A binder that lies across helices, a strand edge and loops has to solve several chemical problems at once: covering greasy side chains, finding partners for polar ones and matching exposed backbone. Such a site, on a 1-acyl-sn-glycerol-3-phosphate acyltransferase from Gammaproteobacteria, was the target for this series of 63-residue minibinders. All structures were modelled and all binding effects predicted from them, with nothing measured.

Target sequence: MTVQLRLPWYRRGLRVAQLLIHTACGLALATTVKLDPTSRLDPARLGQWWAVRLLRILGIQLTCHGSAAQGGRVTVANHVSWLDIFVLLAAEPTRFVSKSEVRDWPVAGWLASALGTFYIRRGKGAAAPLVERLVPHLQQGGVVVIFPEGTTSDGRQVLPFHARLFAAAVESGVAVQPAALRYGATADGHFPAPFIGDDDLLSHLRRLIQVPTLRAELHYCPVITHGGALRREDLARQAQKAIETALGLTPSASKPRRAAAPTDAARRDGTIDALLS

Starting binder: MWDKFSKKEKAFLIFFFFALILDIKFSQFGDPDDGRGIYYFKDKNGVRYLVTKKQYIELKKKQ

Here is the predicted structure of the unmutated complex.
């Protein structure tokens, strides 16, 4: 008997209803934050609350290895899926750097702007204005996430990091903390989390709602403390190496490998259930 | 104080409270908020699992 490969249709319907209601809650929270005349609300903590509930609705079981450092820093992550935003936000309150096109999306733009997202435009010289906005935030003890691959990957490799995205870390002197993201397979060995190529959000969500549970791993690597003494190319190289090591990947050499060994995948699936049993 | 809000502001406040009530009811019904509502259970290997409060209490009893 094949069980836990797909939710029954009525459970999928419930999950869709929960997603719609939670999105409405998110829009209401975003609006409240934007209209808050007292500035007493903390958008990042509200975003964390919202992200945790989103992960629950989607059946995503998050495990964290290591811990987020204290103080202002640039968190650097590999990028696999739009889910990465919510995994990182669930782990700690933080802001993100995103493409400026996201600002114009009807729902996502409203939510991202309420969270205080830093936007980068495409093109030559786009990093300098971004750095000017990031440095004060970082120096005040703020945290920002960058995805220096510039695009998503299937998670079997870490694409080369764009050094220019590390400019704010060099200018401010704050620590860089690499964070490695990895998503698990279904019981039949498929990887539903990657959002790559020609994927669109609606079709990707349709795939995700069918999956009963999905493991998400977040590995906080040791911080890179540099005080402004390293070039951005050195920071990029060290951060990429740390992430590859945390994921057990080697540059290029690991690309032909298939899914993780069945023993490891089976052992990690249902981890919370095993603890409760 | 309610009278000081515009029609659009009143609509957003009503929408917010309704959406919040429904979200609580469907997403974490019966999960008491201790001010954060976010729980991590740390296993013997130091790995932290994002869990519900109910699961956290249950796992702590088994330790």
């Amino acid at each position: 008997m094949t069980v836990q490969l797909r939710l029954p249709w009525y459970r999928r319907g419930l999950r869709v209803a929960q997603l719609l209601i939670h999105t409405a809650c998110g829009l209401a929270l975003a609006t409240t934050v934007k209209l808050d005349p007292t500035s007493r609300l903390d958008p990042a903590r509200l975003g964390q609350w919202w992200a945790v509930r989103l992960l629950r609705i989607l059946g995503i079981q998050l495990t964290c290895h290591g811990s987020a450092a204290q103080g202002g820093r640039v968190t650097v992550a590999n990028h696999v899926s739009w889910l990465d935003i919510f995994v990182l936000l669930a782990a700690e309150p933080t802001r993100f750097v995103s493409k400026s096109e996201v600002r114009d999306w009807p729902v996502a733009g409203w939510l991202a702007s309420a969270l205080g997202t830093f936007y980068i435009r495409r093109g030559k010289g786009a990093a300098a204005p971004l750095v000017e906005r990031l440095v004060p935030h970082l120096q005040q003890g703020g945290v920002v996430v960058i995805f220096p691959e510039g695009t998503t990957s299937d998670g079997r490799q870490v694409l080369p990091f764009h050094a220019r995205l590390f400019a704010a870390a060099v200018e401010s002197g704050v620590a860089v903390q690499p964070a490695a993201l990895r998503y698990g397979a279904t019981a039949d060995g498929h990887f539903p989390a990657p959002f790559i190529g020609d994927d669109d959000l609606l079709s990707h969500l349709r795939r995700l709602i069918q999956v009963p549970t999905l493991r998400a791993e977040l590995h906080y690597c040791p911080v890179i403390t540099h005080g402004g003494a390293l070039r951005r190319e050195d920071l990029a190289r060290q951060a990429q190496k740390a992430i590859e090591t945390a994921l057990g990947l080697t540059p290029s050499a690991s690309k032909p490998r298939r899914a993780a060994a069945p023993t490891d995948a089976a052992r990690r699936d249902g981890t919370i259930d095993a603890l409760l049993s | 104080m309610w009278d000081k809000f515009s029609k659009k502001e009143k609509a957003f406040l009503i929408f917010f409270f309704f959406a919040l009530i429904l979200d609580i009811k469907f997403s974490q019904f019966g999960d008491p908020d201790d001010g954060r509502g976010i729980y991590y259970f740390k296993d013997k290997n130091g790995v932290r699992y994002l869990v519900t409060k109910k699961q956290y209490i249950e796992l702590k009893k088994k330790q």

The binder's first helix lay against helices of the target, while its second strand paired with the backbone of target L62 and C64. Each round made one swap in the parent, meaning the best design up to that point.

Round 1 tried G30V in the first helix, where glycine had no steady contact with the target. Predicted affinity increased sharply, and this variant became the parent. The valine packed against target L14 and Q18, while binder L22 gained contact with target I21 and binder F26 with target A17. The added carbon probably filled a gap and helped seat the helix.

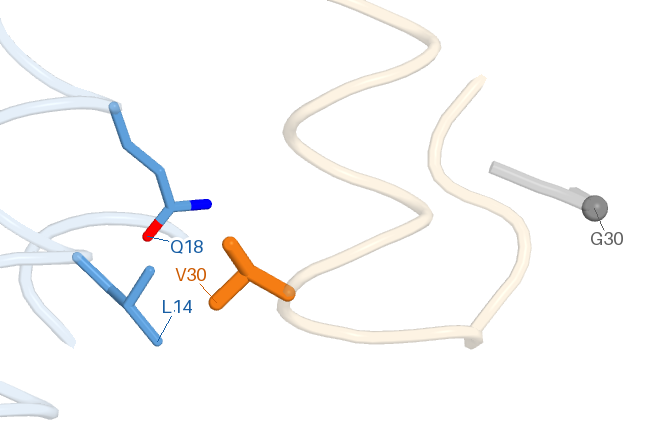
G30V near target L14 and Q18, with the old binder overlaid on the new pose, the old residue gray, the new one orange and target residues blue. Throughout, dashed lines are the polar contacts of just the one model drawn; the discussion ignores those that don't recur across predictions.

In round 2, V30E replaced that valine on target L14 and Q18 with glutamate. The result was a large decrease in predicted affinity. The variant could not be placed confidently on the target, so its contacts were unknown, though a charge plausibly sat poorly beside leucine.

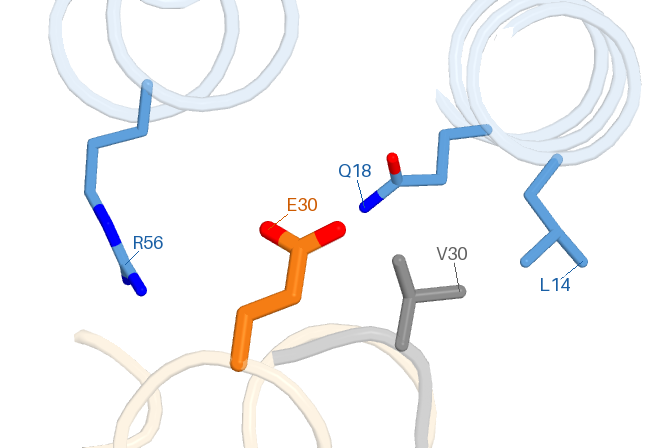
V30E overlaid on the parent's pose, near target L14, Q18 and R56.

Round 3, A19L, enlarged a first-helix alanine that only grazed target C25. The swap was expected to help and was carried forward. Leucine rested on target A24 and C25, whose small side chains likely left room for a longer nonpolar partner.

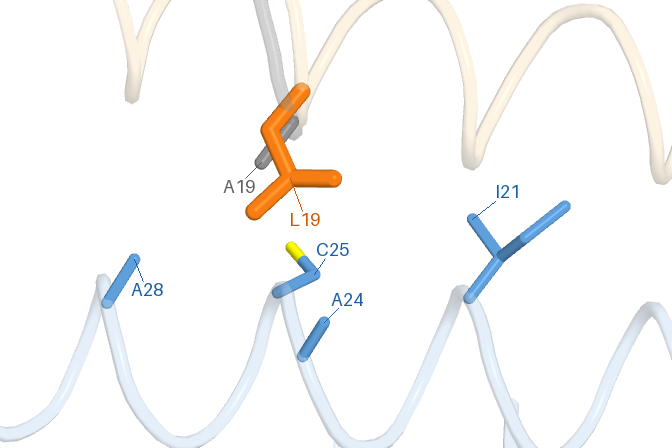
A19L among target I21, A24, C25 and A28.

Binder I38, in the loop after the first helix, leaned on target Q48 and V52, and round 4 tested I38R. Predicted affinity fell steeply. Arginine found no steady partner, binder S27 and D34 lost their polar links to target R53, and binder R48 lost a hydrogen bond to the backbone of target G66. A long, charged side chain apparently could not replace the nonpolar packing, and the disturbance spread.

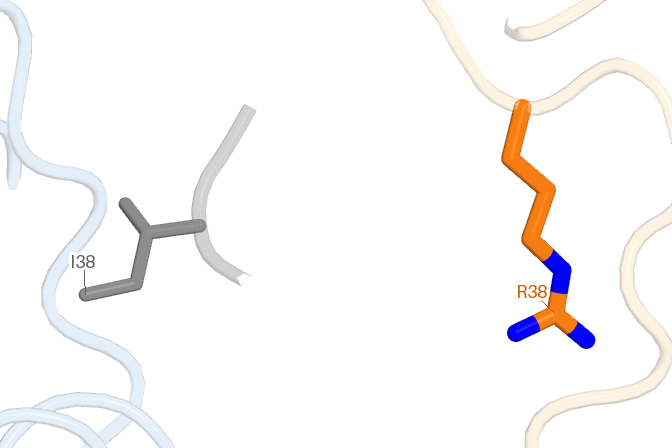
I38R, with the old binder overlaid on the new pose.

Round 5 trimmed the same isoleucine, on target Q48 and V52, with I38V. This was expected to hurt, and the parent kept I38. Valine still reached both residues, so the contacts alone did not explain the loss. With one carbon fewer, it may have fitted less snugly.

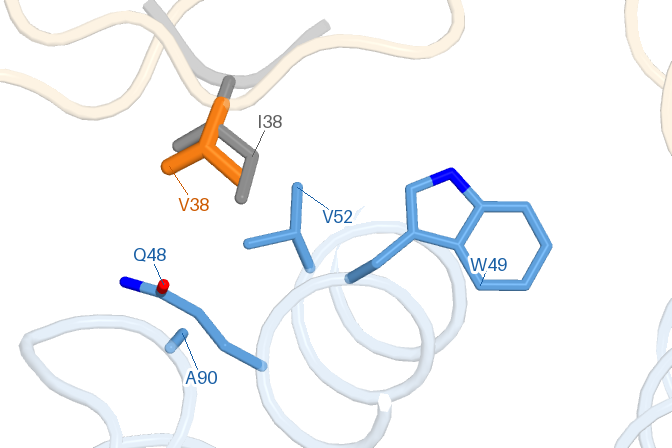
I38V with target Q48, W49, V52 and A90.

In round 6, S27E replaced a first-helix serine that hydrogen-bonded to target R53. Predicted affinity decreased substantially. Glutamate formed a salt bridge with that arginine, but binder D34 lost its own. The two acids may have competed for one partner, a reminder that a new salt bridge need not be a net gain.

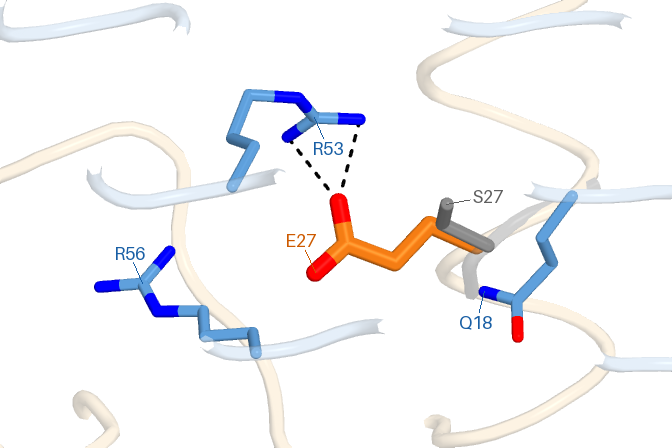
S27E beside target Q18, R53 and R56.

Round 7 made L22P, at a leucine resting on target I21. The swap was expected to hurt badly, and no reliable bound arrangement emerged. Proline lacks the backbone NH that a helix uses for hydrogen bonding, so it probably distorted the first helix as well as removing leucine's packing.

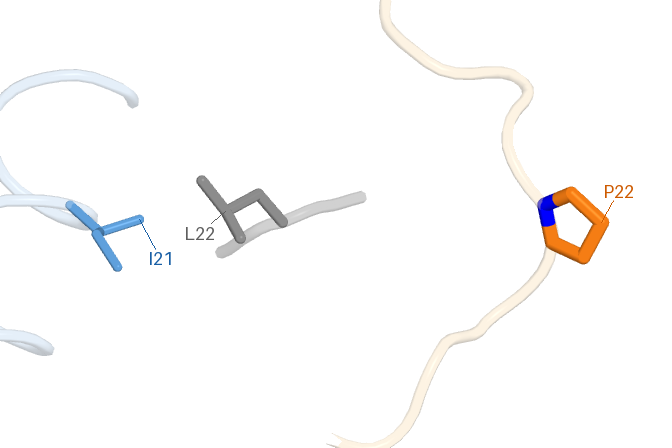
L22P overlaid on the parent's pose, next to target I21.

Near the start of that helix, binder F12 covered target A28, T31 and T32. Round 8 tried F12L, which left predicted affinity about the same, and the parent stood. Leucine only brushed target T31. Binder L13 picked up target T32, binder F16 traded target L29 for T31, and binder L19 left target C25. These gains and losses may have balanced out.

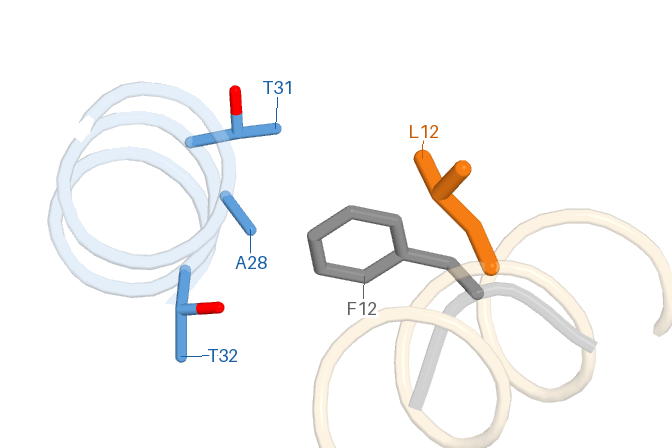
F12L facing target A28, T31 and T32.

Round 9 introduced R36P in the loop, where the arginine's backbone hydrogen-bonded to target W49. Predicted affinity increased, making this the new parent. Proline kept the hydrogen bond, and binder I38 now also packed against target W49. Proline's restricted backbone may have held the loop in a shape that suited the tryptophan.

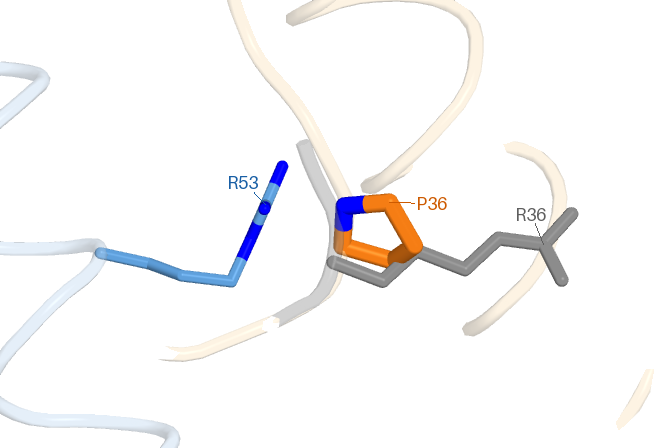
R36P near target R53.

Binder D23, in the first helix, lay against target I21, H22 and C25 and hydrogen-bonded to the histidine. Round 10 shortened it with D23S, and predicted affinity dropped sharply. Serine made only glancing contact with those residues and target R53, and binder Q55 came away from target I272. It likely lacked the reach to replace aspartate's hydrogen bond and packing.

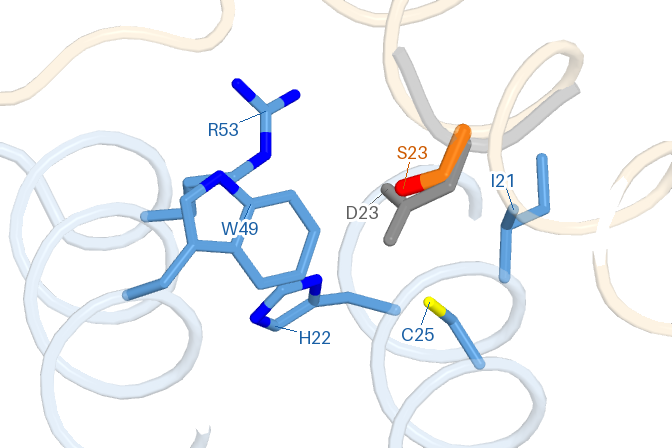
D23S among target I21, H22, C25, W49 and R53.

Round 11, I24V, shortened the neighboring isoleucine, which touched target W49. Predicted affinity held roughly steady, and the swap was not kept. Valine merely skimmed target W49 and R53, suggesting that close packing here contributed little.

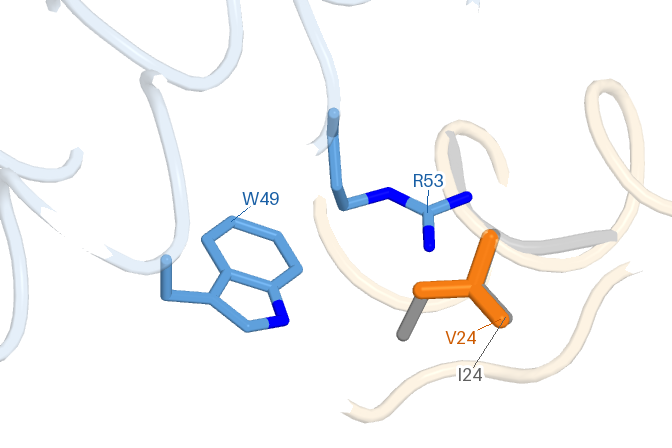
I24V beside target W49 and R53.

Round 12 tested F12V, with the phenylalanine now covering target A28, T31, T32 and L35. It was expected neither to help nor to hurt appreciably, so the parent stayed. Valine had no steady contact, while binder F16 gained target T31 and lost L29 and T32. Together with F12L, this implied that the ring was dispensable despite its broad footprint.

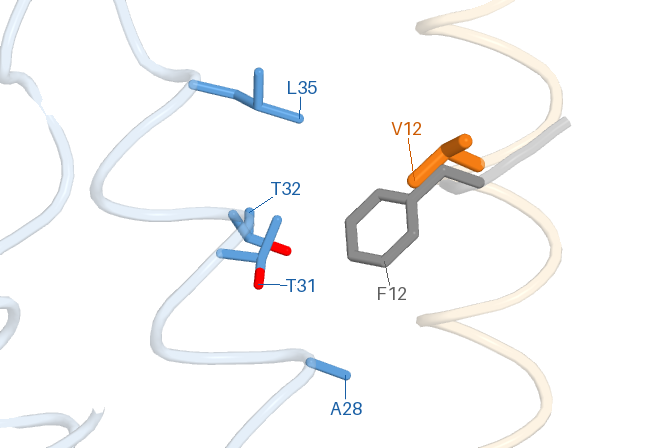
F12V facing target A28, T31, T32 and L35.

In round 13, D33I changed a loop aspartate that had no lasting contact with the target. A large decrease in predicted affinity followed. Isoleucine found no partner either, and binder I24 and I38 both lost their packing on target W49. The effect was probably indirect: aspartate suits tight turns, and a branched, greasy replacement could have reshaped the loop.

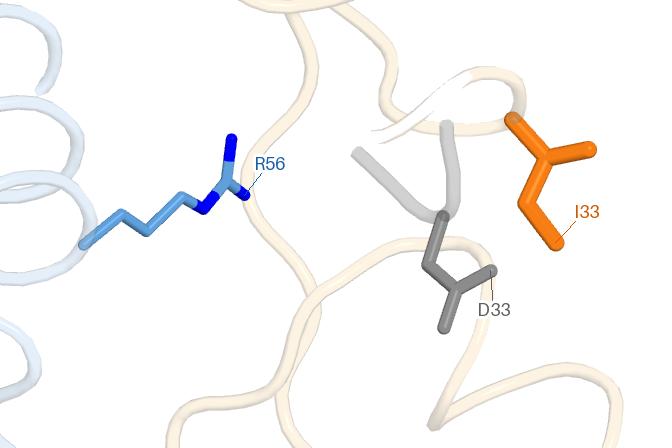
D33I near target R56.

Round 14 made Q55I in the binder's second helix, where glutamine lay on target I272. Predicted affinity was essentially unchanged, and the parent was retained. Isoleucine touched the same residue, so extra hydrophobicity seemed to offer no advantage.

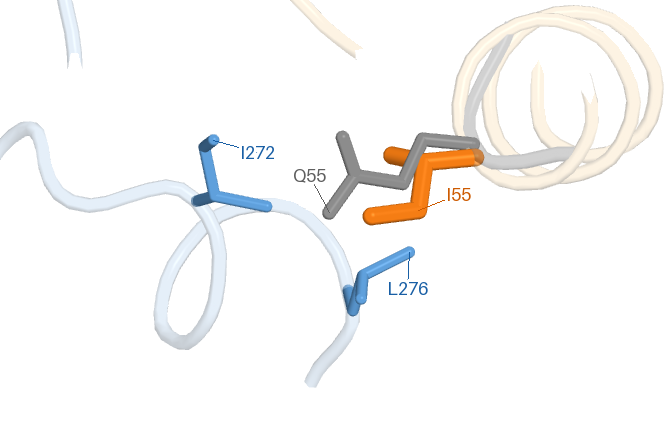
Q55I with target I272 and L276.

Round 15 tried F5L in the N-terminal loop, where phenylalanine rested against target P37. The swap made little difference to predicted affinity and was set aside. Leucine preserved the contact, which apparently did not require an aromatic ring.

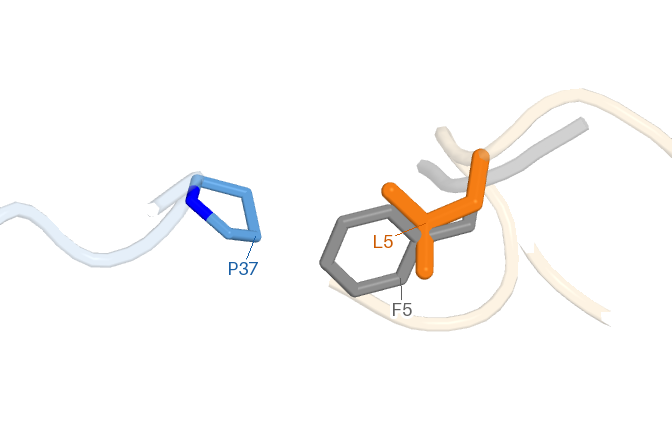
F5L next to target P37.

In round 16, I24D put an acid in place of the isoleucine on target W49. Predicted affinity decreased. Binder D24 and D23 both formed salt bridges with target R53, but binder L20 left target W49, and binder G35 and P36 lost their backbone hydrogen bonds to target R53 and W49, respectively. Since valine had been tolerated, the likelier cause was the new charge rearranging nearby contacts, rather than the loss of isoleucine's bulk.

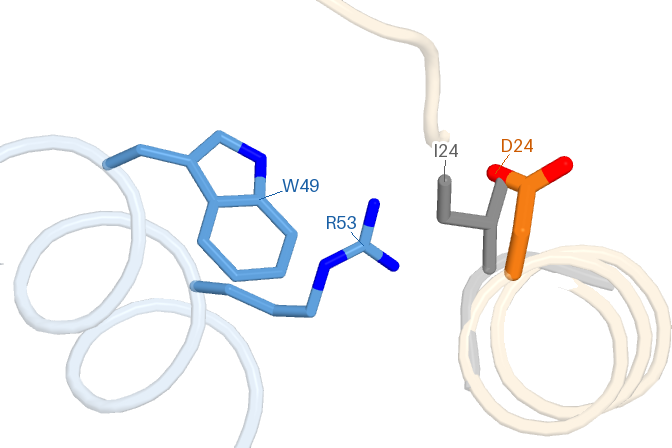
I24D beside target W49 and R53.

The best design overall was the parent from round 9. It combined G30V, A19L and R36P, with a confidently modelled interface and a far higher predicted affinity than the start.

Final binder: MWDKFSKKEKAFLIFFFFLLILDIKFSQFVDPDDGPGIYYFKDKNGVRYLVTKKQYIELKKKQ

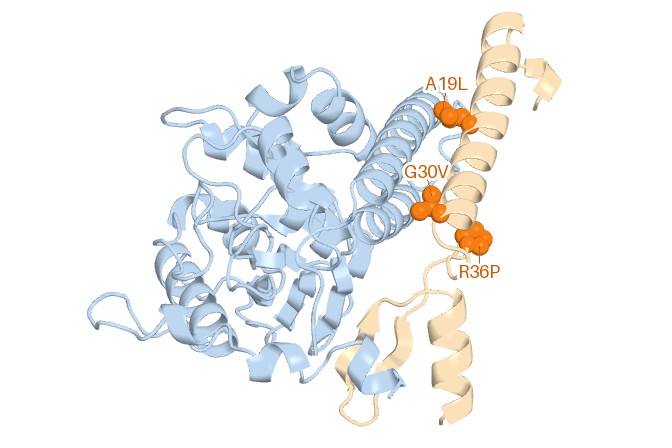
The final complex, with the target pale blue, the binder pale orange and the side chains that differ from the start as orange spheres.

Against this target, the predictions favored an unbroken first helix with nonpolar side chains along its contact face: binder L19 on target A24 and C25, L22 on target I21, and V30 on target L14 and Q18. Among them belonged specific polar residues, binder D23 for target H22 and the small S27 for target R53. In the following loop, they favored aspartate at 33, proline at 36 and a full isoleucine at 38, the last against target Q48, W49 and V52. Binder positions 5, 12 and 55 tolerated the swaps tried, as did 24 with valine, while the strand pairing persisted but went untested.

The changes predicted to hurt were proline within the helix, charge at binder positions 30 or 38, shorter side chains at 23 or 38, a greasy residue at 33, and extra acids at 24 or 27, where new salt bridges to target R53 came at the expense of existing contacts.